# Editing an antibody against a Streptomyces acyl carrier protein

A leucine at the end of a helix, with acidic residues close on either side, distinguished the site studied here on an acyl carrier protein from Streptomyces. The binder was an antibody Fv, with heavy (HC) and light (LC) chains each numbered sequentially. All structures and changes in binding were computed, and none was measured.

Target sequence: MEDVELVVRTVLADVLGNGVDAADIHRDRDMEDYGLDSLKGVSLLLGIEDALGVELRPELLETRPCTVRTVCEHLQSLPSRGT

Starting design: VH: EVQLVESGGGLVQPGGSLRLSCAASGFTISNYFMHWVRQAPGKGLEWVASIRPPSGSTSYADSVKGRFTISADTSKNTAYLQMNSLRAEDTAVYYCARLQVVIGDNLYLYFDYWGQGTLVTVSS VL: DIQMTQSPSSLSASVGDRVTITCRASQSISSLLAWYQQKPGKAPKLLIYSADILESGVPSRFSGSRSGTDFTLTISSLQPEDFATYYCQQLLKPPFTFGQGTKVEIK

The two are predicted to dock like this:
């Protein structure tokens, strides 16, 4: 699911700052390895909600490892809301 | 039938203000991102602003940041664009548009419905 | 910001011609690109989303494709109602930028 992963990586790169490139974020790497902490985790959840129009629970980030893949799998599992 | 109807355009002097309205019917705006897109006479399309009505989250083009404010009143099913400190380069037809977001096996994003547009002219 | 470079800015064609319009994104946007048609005095109309998926009710002569950051809109056999201006738009992140537009005119 290339498109969902790119959106998530884009939000994550913006939250991490310091010139992090979305393309350099590995889909199976723990986000904490890139410097994600509790405060930035809140920003990540809000950023994804704002990008995709979904509601996310903080428990999503408690999974270890928490990765682009696990976040995208969660997003794909959400009930459809359109149509 | 989904419809978006813009209103509030007109002639205004530089430095003046206008408020545009986008009345929606056939759907509930609280379930969608609402956007303003403008088009100067004879020119291309320029995205201006967006709002997600439940959260109130907004974003703006750099050309309008600090001068324009997008808002929504879900009880009236209407989005608004408050335009302050207007300049000649803000002269355009302003369109309201709905963003569809679908997450399934893939991600689908597109502006599926647009209003007819309302003309804003900023001139001395 | 993501720039969308659309070409050509205009073209002249005859009914029945095959027409190709391109957009290039300044960075990867995956397939998060839409194509719109606009006729004078009217709002834009969605033709294609996700780079290559045809919107309901749009004639099959329209198609889209992607190669990396290069996106193509093709009209296989131009019809009289297809004379319009066409825009691409990236949908990865704000600002949700459009290409400059391509005006398709009668030769």
């Amino acid at each position: 699911m290339e498109d969902v992963e790119l959106v998530v990586r884009t939000v994550l790169a913006d939250v991490l700052g310091n010139g992090v490139d979305a393309a350099d974020i590995h889909r199976d790497r723990d986000m904490e390895d890139y410097g994600l902490d509790s405060l930035k985790g809140v920003s990540l959840l809000l950023g994804i909600e704002d990008a995709l129009g979904v509601e996310l629970r903080p428990e999503l980030l408690e999974t270890r490892p928490c990765t682009v893949r696990t976040v995208c799998e969660h997003l794909q599992s959400l009930p459809s809301r359109g149509t | 039938e989904v419809q978006l109807v813009e209103s509030g355009g007109g002639l205004v002097q530089p430095g003046g203000s206008l408020r545009l309205s986008c009345a929606a019917s056939g759907f509930t705006i609280s379930n969608y991102f609402m956007h303003w897109v403008r088009q100067a006479p004879g020119k291309g399309l320029e995205w201006v602003a967006s709002i997600r009505p439940p959260s109130g989250s907004t974003s703006y083009a750099d050309s309008v940041k600090g001068r324009f404010t997008i808002s929504a009143d879900t009880s009236k099913n209407t989005a608004y664009l408050q335009m302050n400190s207007l300049r000649a380069e803000d002269t355009a037809v302003y369109y309201c548009a709905r963003l569809q977001v679908v997450i399934g096996d893939n991600l689908y994003l597109y502006f599926d419905y647009w209003g007819q547009g309302t003309l804003v002219t900023v001139s001395s | 910001d993501i720039q969308m470079t659309q070409s050509p800015s205009s073209l002249s064609a005859s009914v029945g011609d095959r027409v190709t319009i391109t957009c290039r994104a300044s960075q990867s946007i995956s397939s998060l690109l839409a194509w719109y048609q606009q006729k004078p005095g009217k709002a834009p109309k969605l033709l294609i989303y996700s780079a290559d998926i045809l919107e309901s009710g749009v004639p099959s002569r329209f198609s889209g494709s992607r190669s990396g950051t290069d996106f193509t809109l093709t009209i296989s056999s131009l019809q009289p109602e297809d004379f319009a201006t066409y825009y691409c738009q990236q949908l990865l992140k704000p600002p949700f930028t459009f290409g400059q537009g391509t005006k398709v005119e009668i030769k």

In the starting model, the third HC binding loop (CDR-H3) packed against that leucine, target Leu52, while CDR-H1 and CDR-H2 met target Asp50 and Gly53. The LC lay along the target's first helix, from Glu2 to Val7. Each mutant was built on, and compared with, the best design so far, termed the template.

## 1. HC 101 and 103, LC 32

With HC valine 101 to serine, HC isoleucine 103 to valine and LC leucine 32 to isoleucine, predicted binding fell far below the template's. In CDR-H3, Val101 and Ile103 had packed on target Leu52, and Ile103 also on Gln76. In CDR-L1, Leu32 had rested on target Asp3. The mutant could not be placed reliably, perhaps because smaller side chains left Leu52 poorly covered.

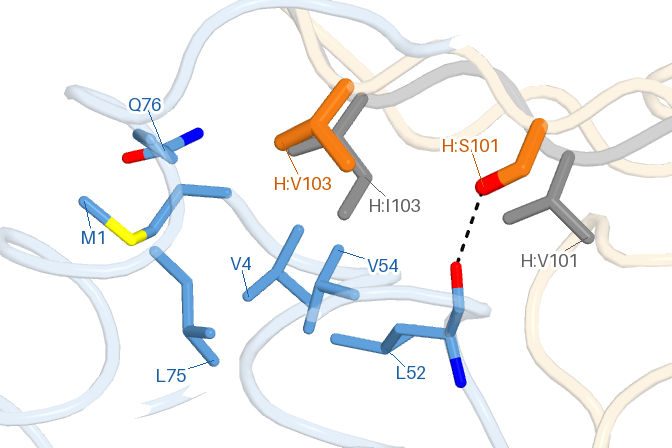
HC valine 101 to serine and isoleucine 103 to valine near target Leu52 and Gln76, with old side chains gray, new ones orange and target residues blue. These views use one predicted model apiece and draw its polar contacts as dashes; the text goes by what most predictions agree on, which may be fewer bonds.

## 2. HC 105, 108 and 110

Changing HC aspartate 105 to glycine, tyrosine 108 to valine and tyrosine 110 to phenylalanine made a much poorer predicted binder. Asp105 had only grazed target Met1 and Gln76, and neither tyrosine had made steady contact. Lost contacts therefore hardly explained the uncertain pose; these residues may instead have supported the shape of CDR-H3.

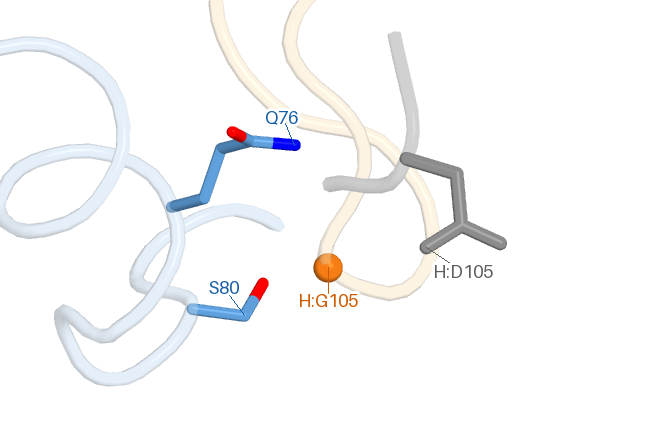
HC aspartate 105 to glycine, overlaid on the template's pose near target Gln76 and Ser80.

## 3. LC 30

The edit of LC serine 30 to alanine increased predicted affinity. In CDR-L1, the serine had packed on target Glu2 and Asp3 and hydrogen-bonded to Asp3. Alanine gave up the bond, kept the packing and added contact with target Leu6, suggesting that a small nonpolar group suited this helix face better than a hydroxyl. The mutant became the template.

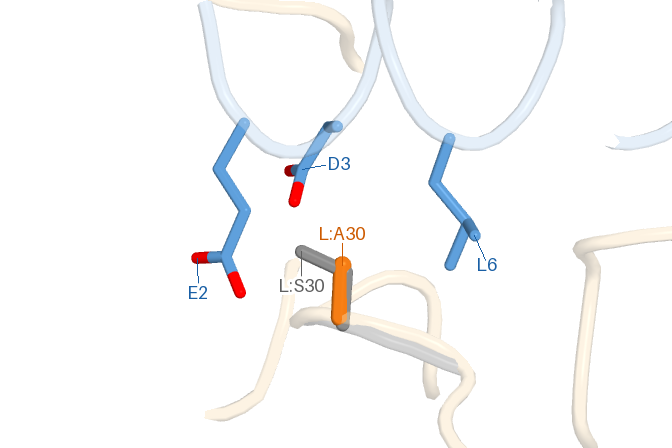
LC serine 30 to alanine beside target Glu2, Asp3 and Leu6.

## 4. HC 101 and 102, LC 32

The mutant combining HC valine 101 to glutamine, HC valine 102 to glutamate and LC leucine 32 to valine looked, in prediction, like a large step backward. Val101 had packed on target Leu52 and LC Leu32 on target Asp3, whereas Val102 had no steady partner. No dependable pose emerged. A polar amide beside Leu52, or added negative charge near an acidic site, could have been responsible.

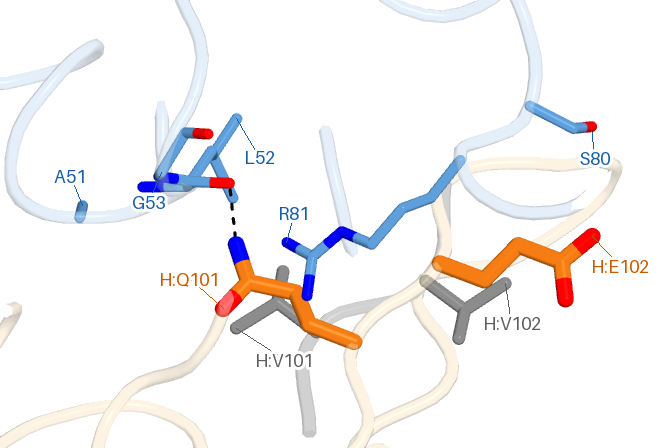
HC valine 101 to glutamine and valine 102 to glutamate near target Leu52 and Arg81.

## 5. HC 104, LC 31 and 92

After HC glycine 104 to alanine, LC serine 31 to arginine and LC leucine 92 to aspartate, predicted affinity was far lower. The backbones of Gly104 and Ser31 had hydrogen-bonded to target Gln76 and Asp3, respectively, and Leu92 in CDR-L3 had covered target Leu6 and Val7. The mutant found no convincing orientation. Charge against that hydrophobic patch was a plausible cause, although untested alone.

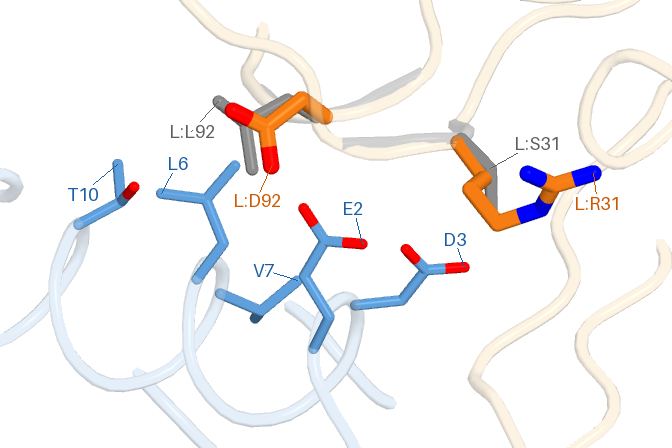
LC leucine 92 to aspartate and serine 31 to arginine, overlaid on the template's pose near target Asp3, Leu6 and Val7.

## 6. HC 105 and 106, LC 32

HC aspartate 105 to serine, HC asparagine 106 to leucine and LC leucine 32 to isoleucine together gave weaker predicted binding than the template. Ser105 still brushed target Met1 and Gln76, Leu106 lost the asparagine's faint contact with Met1, and LC Ile32 still packed on target Asp3. Such small differences did not account for the decline.

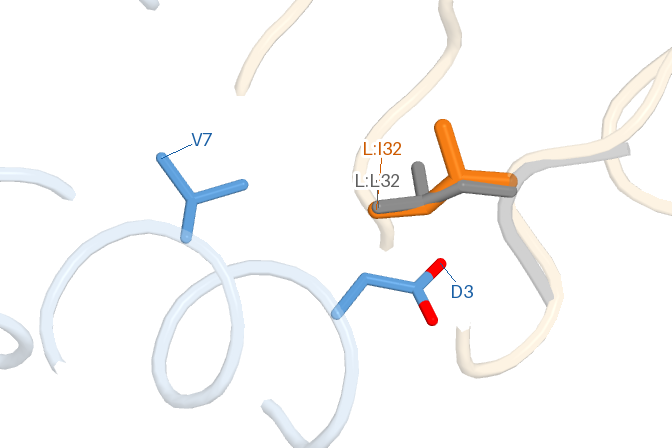
LC leucine 32 to isoleucine beside target Asp3 and Val7.

## 7. HC 103 and 107, LC 32

The mutant carrying HC isoleucine 103 to tyrosine, HC leucine 107 to tyrosine and LC leucine 32 to isoleucine was predicted to underperform the template. Tyr103 kept target Leu52, exchanged Gln76 for Val54, and hydrogen-bonded to the backbones of Leu75 and Arg81. Tyr107 retained packing on target Asp3, Val4 and Leu52, adding Val7 and a hydrogen bond to the Ala51 backbone.

LC Ile32 stayed on target Asp3, but HC Phe33 lost contact with Leu52. The added contacts thus brought no net benefit; either the bulky rings or the isoleucine may have carried a cost.

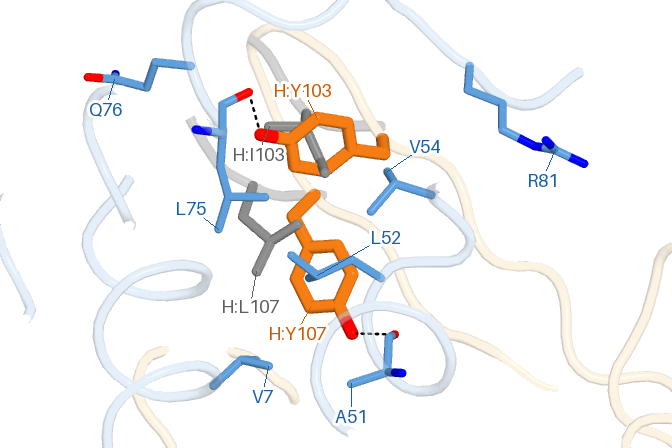
HC isoleucine 103 to tyrosine and leucine 107 to tyrosine among target Ala51, Leu52, Val54 and Leu75.

## 8. HC 104, LC 29 and 30

Relative to the template, HC glycine 104 to proline, LC isoleucine 29 to leucine and LC alanine 30 to leucine made a far poorer predicted binder. Gly104 had bonded through its backbone to target Gln76, Ile29 had skimmed target Leu6, and Ala30 had packed on Glu2, Asp3 and Leu6. The pose became uncertain. Proline may have distorted CDR-H3, or leucine may have overfilled the alanine's place.

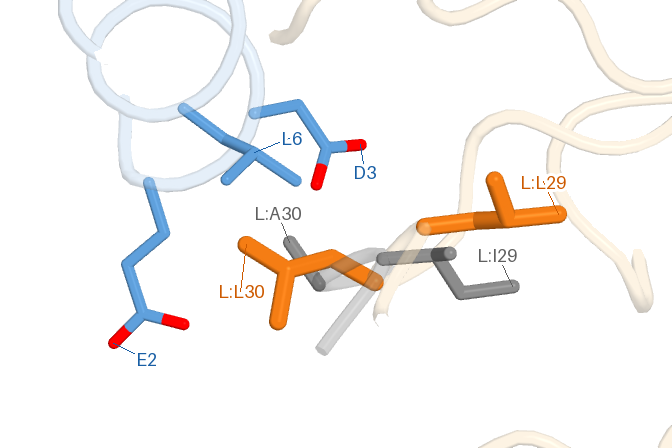
LC alanine 30 to leucine and isoleucine 29 to leucine beside target Glu2, Asp3 and Leu6.

## 9. HC 104, LC 29 and 32

Introducing HC glycine 104 to histidine, LC isoleucine 29 to valine and LC leucine 32 to tyrosine sharply decreased predicted affinity. The original residues had met target Gln76, Leu6 (weakly) and Asp3, respectively, and the mutant had no reliable pose. Alanine, proline and histidine at HC 104 had all accompanied large losses, hinting that the loop needed glycine's flexibility, though other edits were always present.

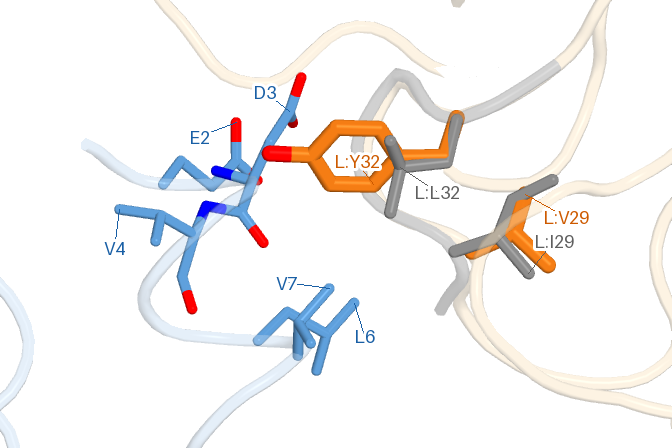
LC leucine 32 to tyrosine and isoleucine 29 to valine, overlaid on the template's pose near target Asp3, Leu6 and Val7.

## 10. HC 107, LC 28 and 32

With HC leucine 107 to glutamine, LC serine 28 to leucine and LC leucine 32 to phenylalanine, the modelled outcome was a major setback. Leu107 had spanned target Asp3, Val4 and Leu52, Ser28 had grazed Leu6, and Leu32 had packed on Asp3. No clear pose remained. Glutamine probably suited the hydrophobic surface poorly, and phenylalanine may have crowded Asp3.

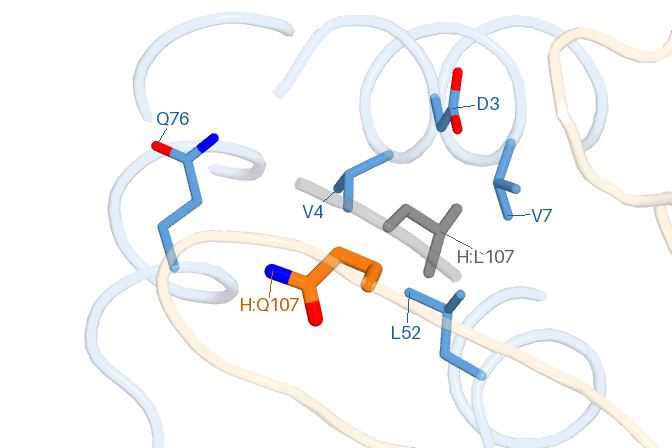
HC leucine 107 to glutamine near target Asp3, Val4 and Leu52.

## 11. HC 31 and 32, LC 32

After HC asparagine 31 to threonine, HC tyrosine 32 to aspartate and LC leucine 32 to lysine, computed affinity was much lower. In CDR-H1, Asn31 had lightly touched target Arg81, and Tyr32 had no stable contact. LC Leu32 had packed on target Asp3. Lysine might have paired with that aspartate, but the mutant could not be positioned with confidence.

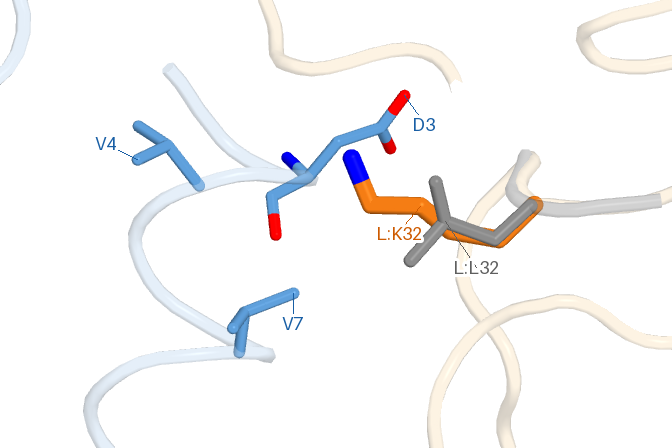
LC leucine 32 to lysine, overlaid on the template's pose near target Asp3, Val4 and Val7.

## 12. HC 32, 101 and 103

HC tyrosine 32 to aspartate, valine 101 to isoleucine and isoleucine 103 to leucine together gave stronger predicted binding. Both new aliphatic residues packed on target Leu52, although position 103 lost Gln76 and HC Phe33 no longer packed on Leu52. Asp32, like the tyrosine, made no steady contact. A better fit around Leu52 was possible, but the contacts did not establish it. All three edits entered the template.

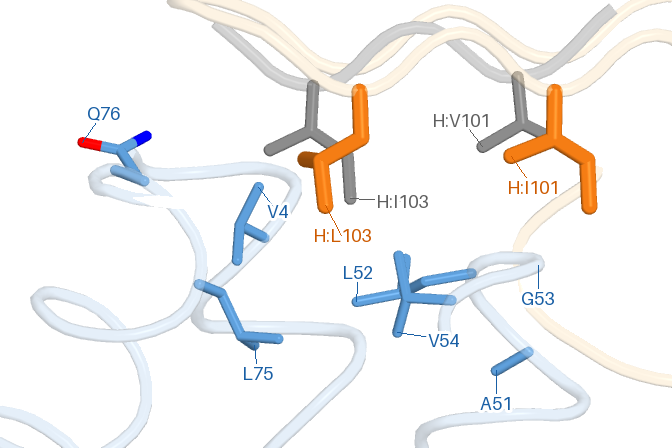
HC valine 101 to isoleucine and isoleucine 103 to leucine around target Leu52, Val54 and Gln76.

## 13. LC 32

The LC leucine 32 to asparagine mutant fell far short of the template in predicted binding. The leucine had packed on target Asp3, whereas the asparagine met target Leu46 in a different pose. Because this edit stood alone, it suggested that leucine's shape and nonpolar surface helped to orient the antibody.

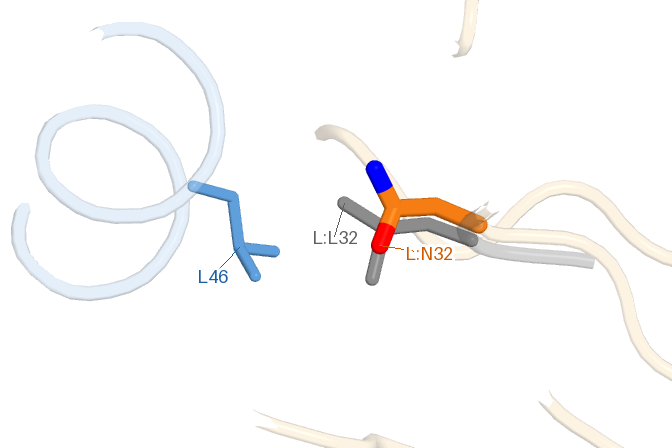
LC leucine 32 to asparagine near target Leu46, with the template overlaid on the new pose.

## 14. HC 52

Relative to the template, HC arginine 52 to isoleucine made a roughly equivalent predicted binder. In CDR-H2, the arginine had packed on target Asp50 and formed a salt bridge with it. Isoleucine kept only the packing, implying that the bridge contributed little net benefit. The template retained arginine.

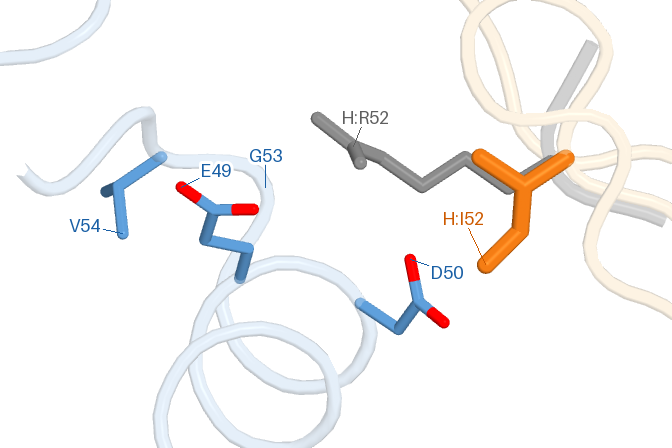
HC arginine 52 to isoleucine near target Asp50 and Gly53.

## 15. HC 101 and 109, LC 29

Combining HC isoleucine 101 to valine, HC leucine 109 to lysine and LC isoleucine 29 to leucine increased predicted affinity. The restored Val101 kept target Leu52 and gained a backbone hydrogen bond to Arg81. Leu109 in CDR-H3 had only grazed target Ala51, but lysine hydrogen-bonded to its backbone, plausibly suiting the exposed carbonyl at the helix end. LC Leu29 brushed target Asp3 as well as Leu6.

Elsewhere, HC Arg52 gained packing on target Gly53 and a salt bridge with Glu55, while HC Leu107 lost target Val4. No single edit could be credited, and all were carried forward.

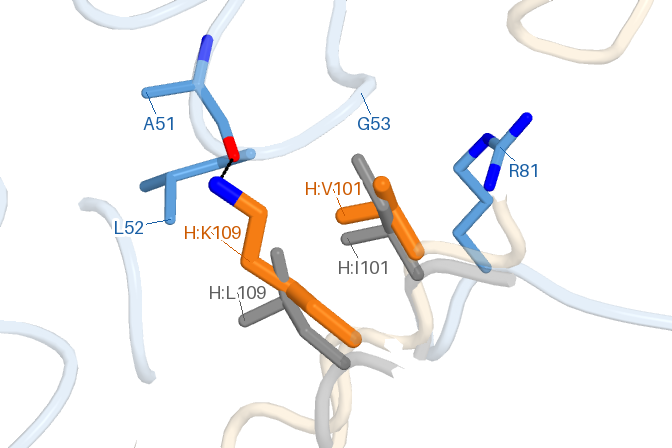
HC isoleucine 101 to valine and leucine 109 to lysine near target Ala51, Leu52 and Arg81.

## 16. HC 52 and 57, LC 31

The mutant with HC arginine 52 to tyrosine, HC serine 57 to tyrosine and LC serine 31 to glutamate appeared, by computation, to be a substantial step backward. Tyr52 lost target Asp50 and the Glu55 salt bridge, instead packing on Gly53 and Val54 and bonding to the Gly53 backbone. Tyr57 traded hydrogen bonding to target Asp50 for packing on Leu46 and Asp50. LC Glu31 lost the serine's hydrogen bonds to target Asp3, possibly through charge repulsion.

The disturbance spread: HC Ser55 lost its bond to target Asp50, HC Val101 its bond to Arg81, and HC Leu103 its packing on Leu52, though Leu103 gained a backbone bond to target Ser80.

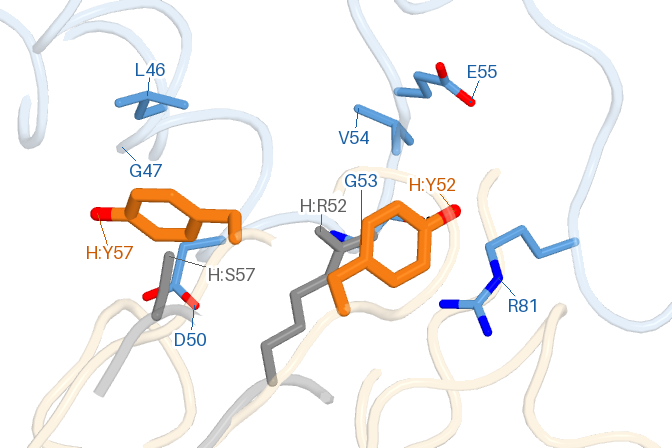
HC arginine 52 to tyrosine and serine 57 to tyrosine near target Leu46, Asp50, Gly53 and Glu55.

## The final design and the requirements of the site

Mutant 15 was the best design, with a confidently modelled interface and far better predicted binding than the start. It differed from the start by HC Asp32, Leu103 and Lys109 and LC Leu29 and Ala30.

Final design: VH: EVQLVESGGGLVQPGGSLRLSCAASGFTISNDFMHWVRQAPGKGLEWVASIRPPSGSTSYADSVKGRFTISADTSKNTAYLQMNSLRAEDTAVYYCARLQVVLGDNLYKYFDYWGQGTLVTVSS VL: DIQMTQSPSSLSASVGDRVTITCRASQSLASLLAWYQQKPGKAPKLLIYSADILESGVPSRFSGSRSGTDFTLTISSLQPEDFATYYCQQLLKPPFTFGQGTKVEIK

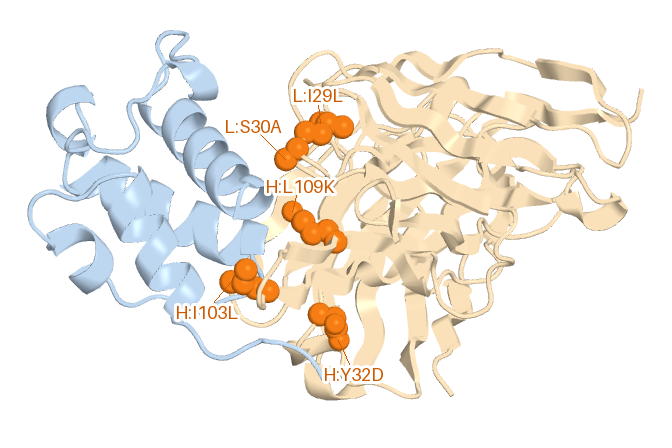
The final complex, with the target pale blue, the binder pale orange and side chains differing from the start as orange spheres.

The predictions favored aliphatic side chains at HC 101, 103 and 107 around target Leu52, with glycine retained at HC 104. Along the target's first helix, they favored LC Ala30 on Glu2 and Asp3, LC Leu32 on Asp3, and LC Leu92 over Leu6, Val7 and Thr10.

Polar contacts completed the preferred model. HC Ser55 and Ser57 bonded to target Asp50, LC Ser31 to Asp3, and HC Lys109 to the Ala51 backbone, while the backbones of HC 31, 101 and 103 engaged target Arg81. LC Arg66 paired with target Glu2 and HC Arg52 with Glu55, although isoleucine had served about as well at HC 52 in an earlier template.

The clearest change to avoid was replacing LC Leu32: every mutant that did so was predicted to bind worse, though only asparagine was tested alone. More tentatively, since the edits came in groups, the predictions disfavored polar residues at HC 101 and 107, tyrosines crowding the Asp50–Leu52 region, and acidic residues at LC 31 and 92.